The target is the bacterial ribonuclease VapC: MAIIADAGGVYGLLNRRDSAHAKLRAAVEQARDRIVIPAPVLGEIDYLLRARIGTQALLRFLSDVQIGAFNVEPLTTNDLERCSALMAKYSNLDLGLNNASVVAIAERLHSRRILTVDERDFRAVVPSSGKPFRLLPADDSPG

The starting binder is a nanobody, numbered sequentially along its chain: QVQLQESGGGLVQAGGSLRLSCAASGNISGLLYTGWYRQAPGKEREFVAAILWDGDTKYADSVKGRFTISRDNAKNTVYLQMNSLKPEDTAVYYCASDFRQYWGQGTQVTVSS

Structure prediction before any mutation:
Amino acid sequence: MAIIADAGGVYGLLNRRDSAHAKLRAAVEQARDRIVIPAPVLGEIDYLLRARIGTQALLRFLSDVQIGAFNVEPLTTNDLERCSALMAKYSNLDLGLNNASVVAIAERLHSRRILTVDERDFRAVVPSSGKPFRLLPADDSPG
Amino acid sequence: QVQLQESGGGLVQAGGSLRLSCAASGNISGLLYTGWYRQAPGKEREFVAAILWDGDTKYADSVKGRFTISRDNAKNTVYLQMNSLKPEDTAVYYCASDFRQYWGQGTQVTVSS
Repeated sequence: MAIIADAGGVYGLLNRRDSAHAKLRAAVEQARDRIVIPAPVLGEIDYLLRARIGTQALLRFLSDVQIGAFNVEPLTTNDLERCSALMAKYSNLDLGLNNASVVAIAERLHSRRILTVDERDFRAVVPSSGKPFRLLPADDSPG
Repeated sequence: QVQLQESGGGLVQAGGSLRLSCAASGNISGLLYTGWYRQAPGKEREFVAAILWDGDTKYADSVKGRFTISRDNAKNTVYLQMNSLKPEDTAVYYCASDFRQYWGQGTQVTVSS
């Protein structure tokens, strides 16, 4: 079962100085599955890595995509229709396309596991399965 | 923490073969992925090959068909079989894992013409 990642999850995993880094890394190691990034999320990852660490961090991330450590998933037209529906339904959260695309891809790939440090949106959204998301690393804490 | 240790480097004639080993230690027997990188004098470290936890492999174009990465999960060890070696393969070879957060100390490979 793939792990669907938002930008904050990827950024924290790649930035050793991030307060969530150790927990994110441990959750990924324990899960041992593909990390899937919806294509719209790449723009936010680009911004975060370049602005907060530097261009070399982005180049290293792209190298990781090339070796398959991350899988980039494009959105279909059906995914975009689902994103529109989610953003309309959850307008009170100001749900954006990046987070909507994480939900849509998770539903299409039949995954309930989200790599994120932003729990509020993904706790509030009810997936089409009716079962809540399992948020990594928060839900994977040992104690 | 995961510790990585390379071995198997040495001096070999062009056209020859070497097998590098990357032994992992720590509390995790299987790594998310393990990769081999190399650094020649005066050059930046470059990707050579990787094996993921599910067995998928990836190679740099310069080594495809000559190098083979494999894993022995019982020994917690990743191997790089290097065949048809060329002088341009001369470098220090490093293994690394988990988004290049864990690195070995390196092993020298020298290919004489």

All structures and binding changes described here are computed predictions, not experimental observations.

What does L52F do in the binder's CDR2? It is predicted to strengthen binding. Leucine rests against the target's G68, while phenylalanine also reaches R34 and A69, and the binder's D56 gains a salt bridge to R34. The broad ring probably covers this loop surface better. This variant becomes the working design.

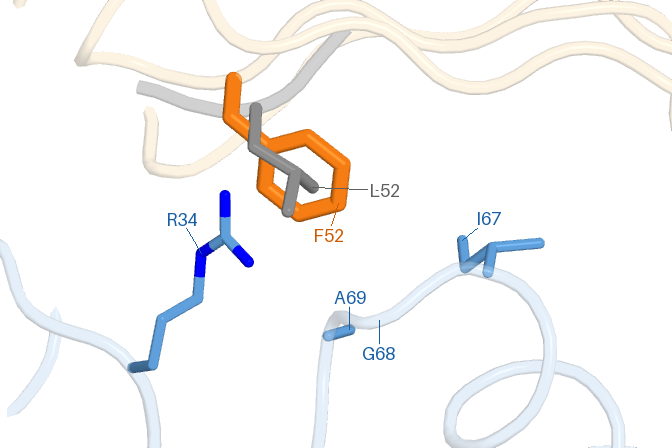
L52F beside target residues R34, I67, G68 and A69, with the old side chain in gray, the new one in orange and the target's residues in blue. Each close-up shows one of several predicted models, with close polar atoms joined by dashes; the discussion ignores those that don't recur across predictions.

How does S29R fare in CDR1? The modelled interaction gets weaker. Serine's backbone hydrogen bonds to the target's R32, whereas arginine only grazes that residue. Losing the bond may be the cost, so serine stays.

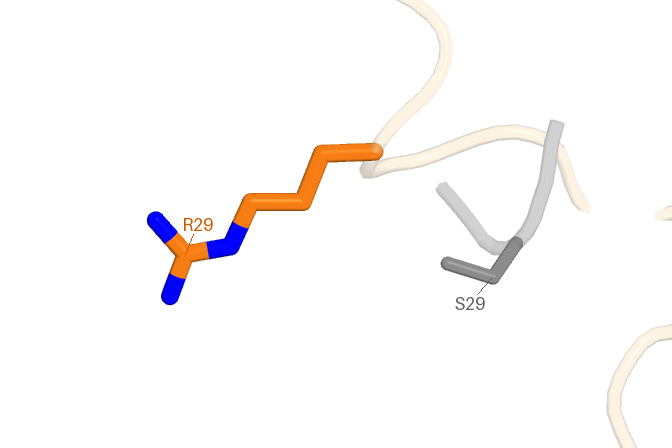
S29R, with the old binder laid onto the new pose and no target residue close enough to draw.

What about F99N, in CDR3? It is predicted to be very harmful. Phenylalanine nestles among the target's L13, L14, A69 and F70, and a small polar amide is likely a poor match for that hydrophobic patch. The asparagine cannot be placed reliably, so its contacts are unknown. F99 is kept.

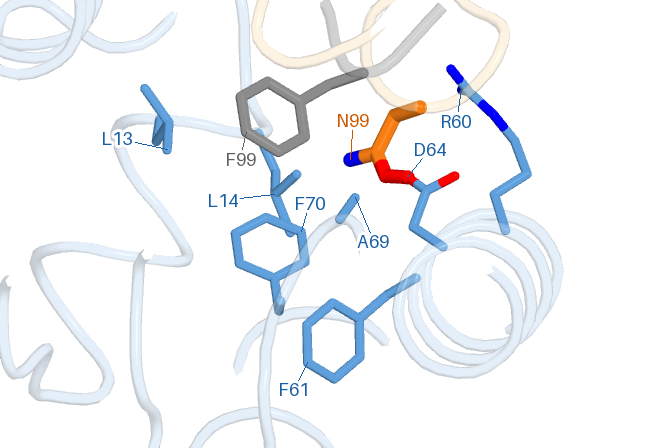
F99N with target residues L13, L14, R60, F61, D64, A69 and F70.

What happens with D98V, one position earlier? Predicted binding diminishes. The aspartate sits near the target's E29, a like charge, and valine leans on R25 instead. Removing that repulsion is not enough: despite new contacts elsewhere, the binder's S29 and Q101 lose hydrogen bonds to the target's R32 and H21, which may explain the result. D98 remains.

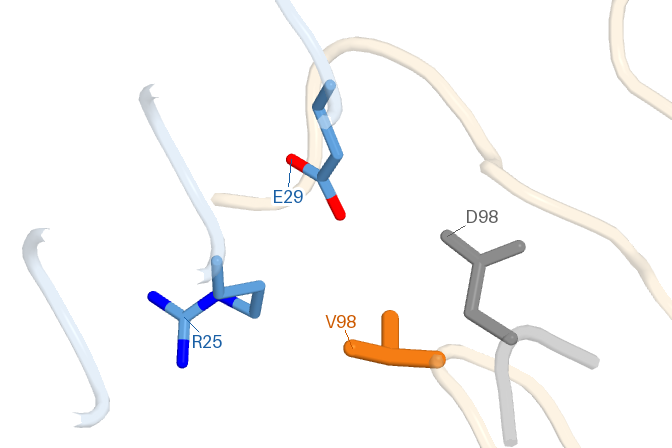
D98V with target residues R25 and E29.

Does Y102N, at the end of CDR3, change anything? It is predicted to be harmless. Tyrosine lies against the target's R25 and hydrogen bonds to it, while asparagine only brushes R16 and R25. A new bond from the backbone of the binder's Q101 to R16 may compensate. With no clear gain, tyrosine stays.

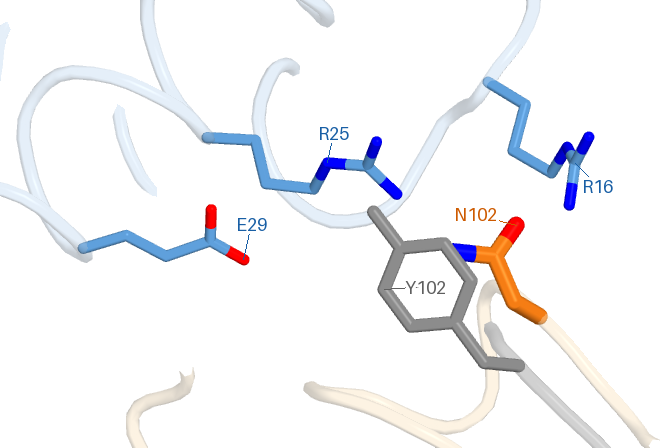
Y102N with target residues R16, R25 and E29.

And R100Q, in the middle of CDR3? This mutation is predicted to boost binding. Arginine forms a salt bridge with the target's D64, but also lies against the positively charged R60. Glutamine keeps the contact with R60 and the hydrogen bond to its backbone, and now hydrogen bonds to D64. It plausibly wins by satisfying both partners without the repulsion, though neighboring binder contacts also shift. R100Q joins the working design.

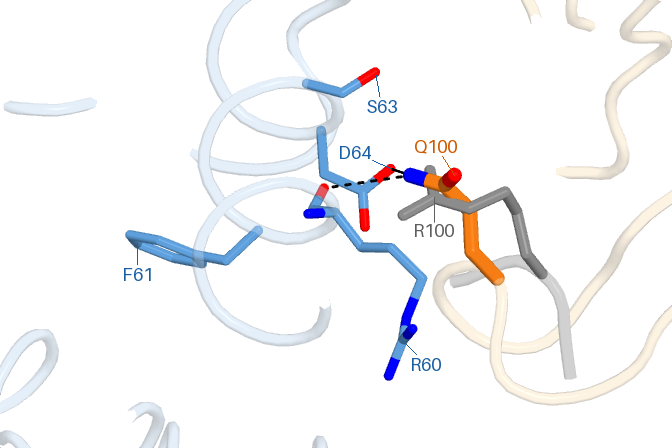
R100Q with target residues R60, F61, S63 and D64.

What comes of Y33K in CDR1? The modelled interaction gets much weaker. Tyrosine hydrogen bonds to the target's D64 and rests against D64, I67 and A69. Lysine makes a salt bridge to D64 and still meets the other two, but a flexible charged chain probably fits this partly hydrophobic spot less well than a ring. Y33 is retained.

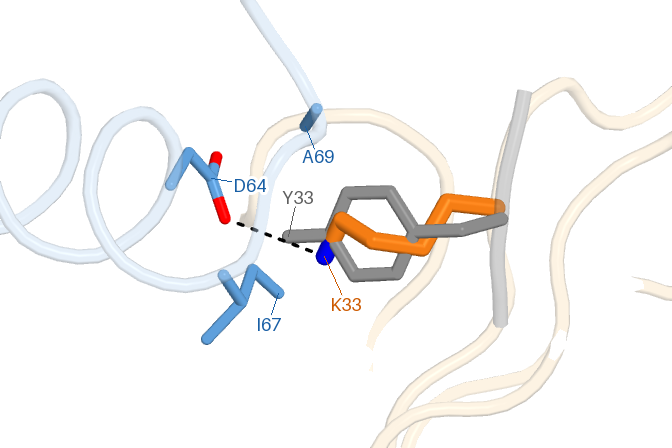
Y33K with target residues D64, I67 and A69.

Next door, what does L32Y do? It is predicted to be helpful. In the working design, leucine makes only glancing contact with the target's D33 and A69. Tyrosine settles against V28, I35 and A69 and hydrogen bonds to the backbone of D33 and I35. A ring with a polar tip seems well suited to hydrophobic side chains lying beside exposed backbone. The binder's F99, Q101 and Y102 also gain contacts, and the mutation is carried forward.

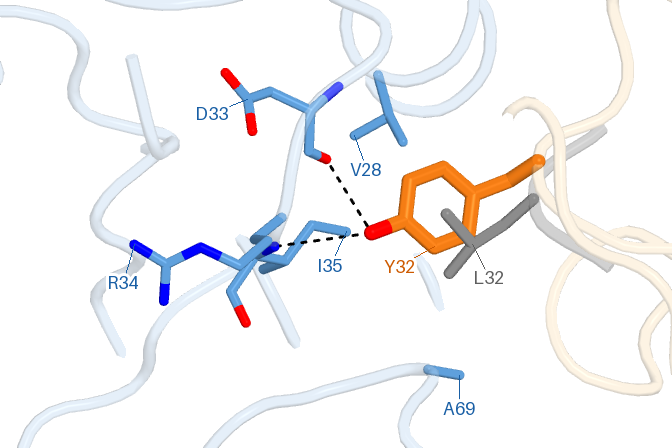
L32Y with target residues V28, D33, R34, I35 and A69.

How does Y32H compare at the same position? Predicted binding is about the same. Histidine still touches the target's V28 and I35, and trades tyrosine's hydrogen bonds for one to the backbone of A69. This suggests that either polar ring can serve here. The working design keeps tyrosine.

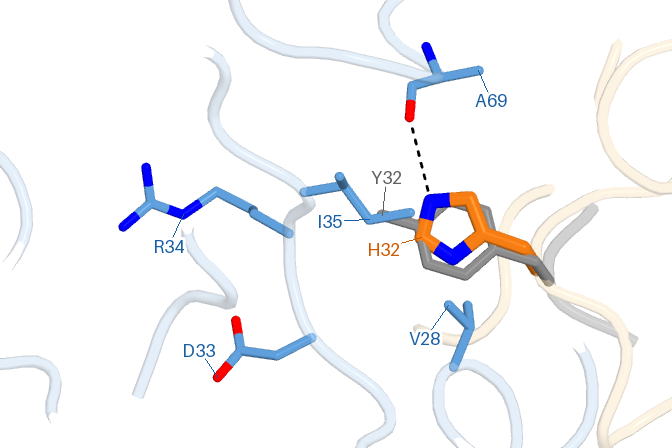
Y32H with target residues V28, D33, R34, I35 and A69.

What is the effect of I28T, earlier in CDR1? It is predicted to weaken binding. Neither side chain touches the target consistently, so direct contacts do not explain this. The effect may be indirect: the binder's W53 gains contacts, but its Q101 and Y102 lose their hold on the target's H21. Isoleucine stays.

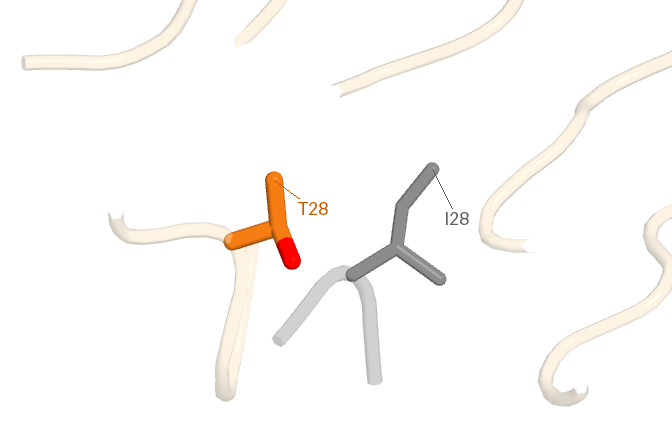
I28T, with no target residue close enough to draw.

Does L31F, also in CDR1, make a difference? The modelled interaction is essentially unchanged. Leucine and phenylalanine both merely skim the target's E29, so the larger ring seems to find nothing more to hold. It is not adopted.

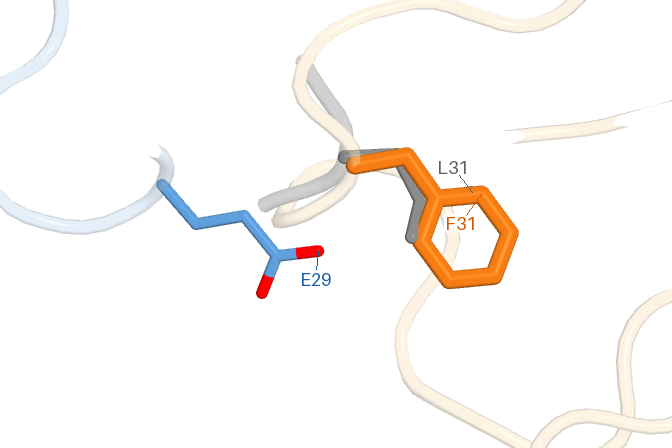
L31F with target residue E29.

What if that position takes a charge, with L31R? This too is predicted to be harmless. Arginine turns the faint contact with the target's E29 into a salt bridge, but also comes close to the positive R25. Attraction and repulsion may cancel, and leucine remains.

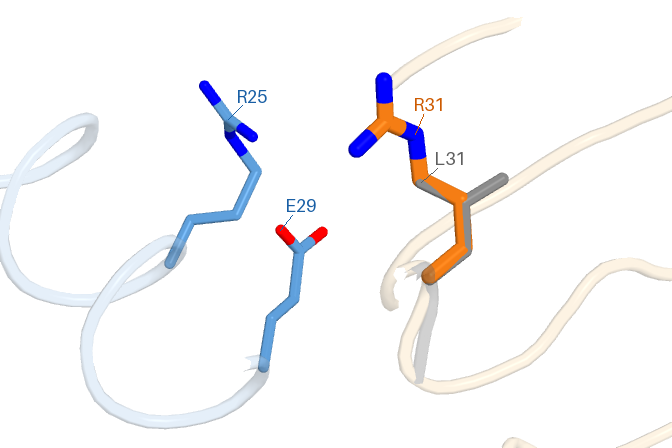
L31R with target residues R25 and E29.

How does A50Y play out in CDR2? It is predicted to diminish binding sharply. Alanine hardly reaches the target's I67, while tyrosine presses against it. That added contact does not account for the loss, although the ring could crowd a spot already occupied by the binder's Y33, F47, F52 and K58. Alanine is kept.

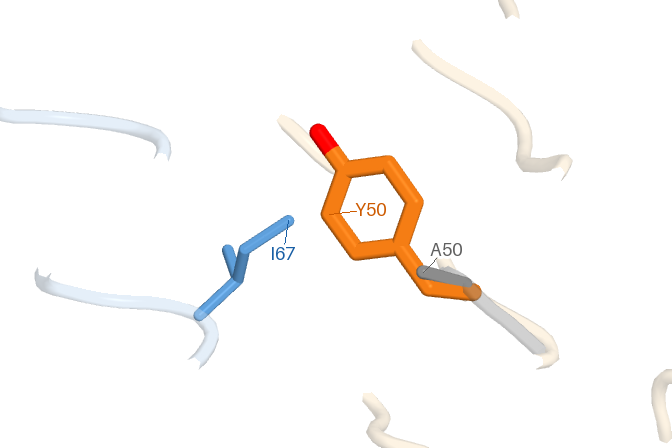
A50Y with target residue I67.

Back in CDR3, what does F99S do? Modelled binding becomes far weaker. Phenylalanine by now touches the target's L13, L14, V28, I35, A69 and F70. Serine gives all of that up for a hydrogen bond to D64. As with asparagine, the likely problem is a hydrophobic patch left uncovered, and F99 stays.

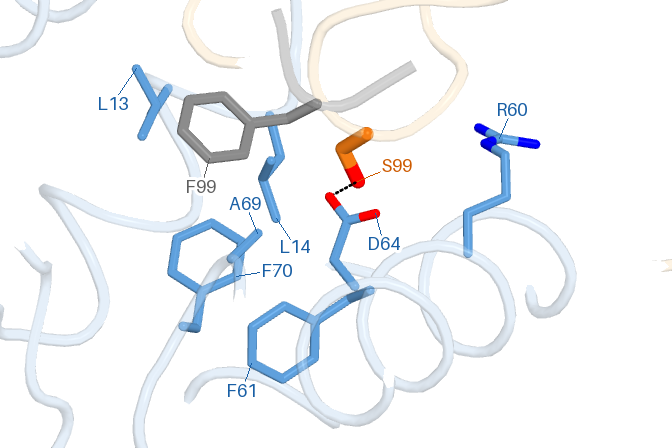
F99S with target residues L13, L14, R60, F61, D64, A69 and F70.

What about Q101P, further along the loop? It is predicted to be strongly harmful. Glutamine lies along the target's L14, R16 and H21 and hydrogen bonds to the backbone of L14 and R16. Proline retains only a bond from its own backbone to R16, and the binder's Q100 leaves the target's R60 for L14. The rigid residue probably reshapes the loop as well as removing the amide. Glutamine is retained.

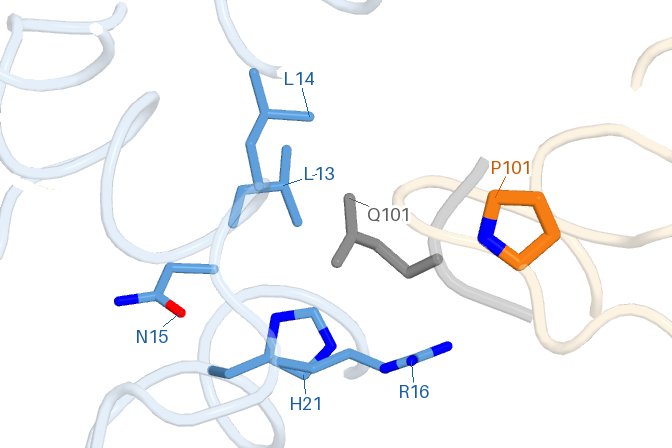
Q101P with target residues L13, L14, N15, R16 and H21.

How does K58L fare in CDR2? It is predicted to weaken binding greatly. Lysine and leucine both rest against the target's I67. Elsewhere, the binder's Q101 loses a hydrogen bond to the backbone of the target's R16 while W53 and Q100 gain bonds, so the contacts offer no clear explanation. K58 stays.

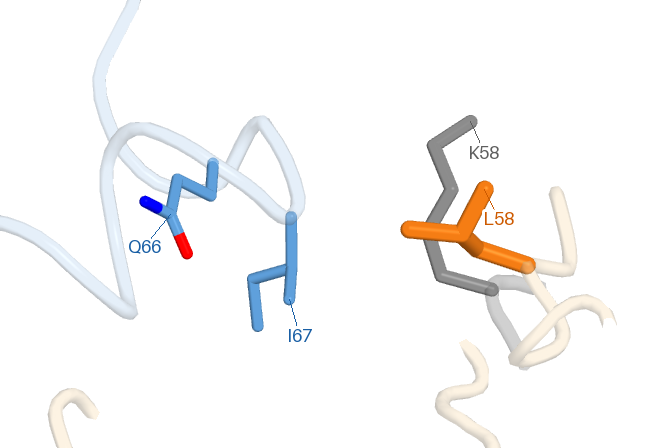
K58L with target residues Q66 and I67.

What does adding a hydroxyl with F99Y do? The modelled interaction gets weaker, though less dramatically than with asparagine or serine. Tyrosine keeps phenylalanine's contacts with the target's L13, L14, I35, A69 and F70 but loses V28. The ring apparently preserves much of the fit, while the polar tip sits poorly in hydrophobic surroundings. Phenylalanine remains.

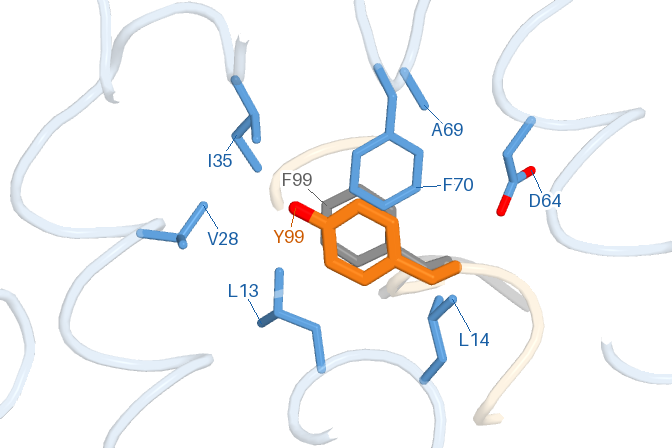
F99Y with target residues L13, L14, V28, I35, D64, A69 and F70.

And what follows from Q100L, next to it? Predicted binding falls steeply. Leucine still lies against the target's R60, but cannot make glutamine's hydrogen bonds to D64 and the R60 backbone. Arginine also engaged both partners, which suggests that this position needs a hydrogen bond donor. Q100 is kept.

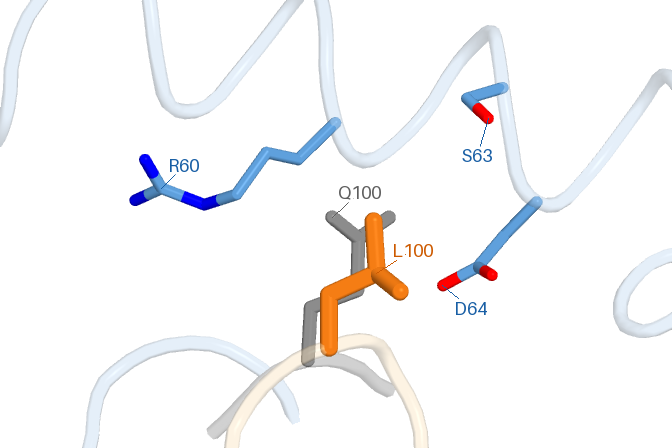
Q100L with target residues R60, S63 and D64.

The best design overall carries L32Y, L52F and R100Q. Its modelled interface is confident, and it is predicted to bind far more strongly than the starting nanobody: QVQLQESGGGLVQAGGSLRLSCAASGNISGLYYTGWYRQAPGKEREFVAAIFWDGDTKYADSVKGRFTISRDNAKNTVYLQMNSLKPEDTAVYYCASDFQQYWGQGTQVTVSS

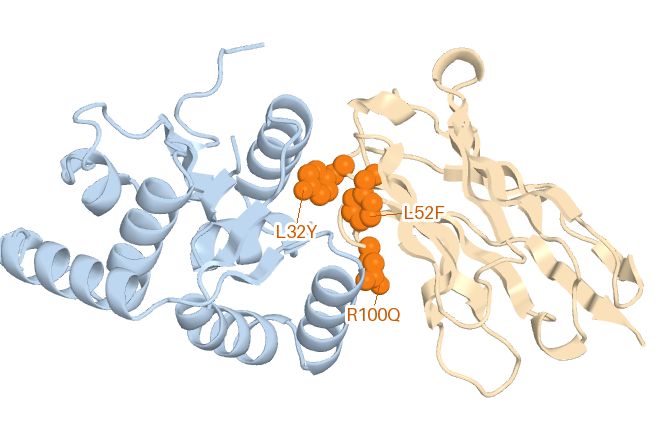
The final complex, with the target in pale blue, the binder in pale orange and the side chains that differ from the start as orange spheres.

For this target, the predictions favor aromatic rings on the hydrophobic surfaces and neutral hydrogen bonding groups beside them. The binder's position 99 does best with phenylalanine, covering the target's L13, L14, V28, I35, A69 and F70. Position 32 suits tyrosine or histidine, which can touch V28 and I35 while bonding to the target's backbone. Tyrosine at 33 and phenylalanine at 52 cover the target's stretch from D64 to A69. Glutamine is favored at 100, between the target's R60 and D64, and at 101, along L14, R16 and H21.

The predictions also favor leaving the binder's I28, S29, D98 and K58 alone, while positions 31 and 102 tolerate the changes tried. They argue against polar groups at 99, a bulky ring at 50, lysine at 33, leucine at 100 and proline at 101. A salt bridge alone is no guarantee of better predicted binding, particularly when it replaces a well-fitted ring or brings a like charge close by.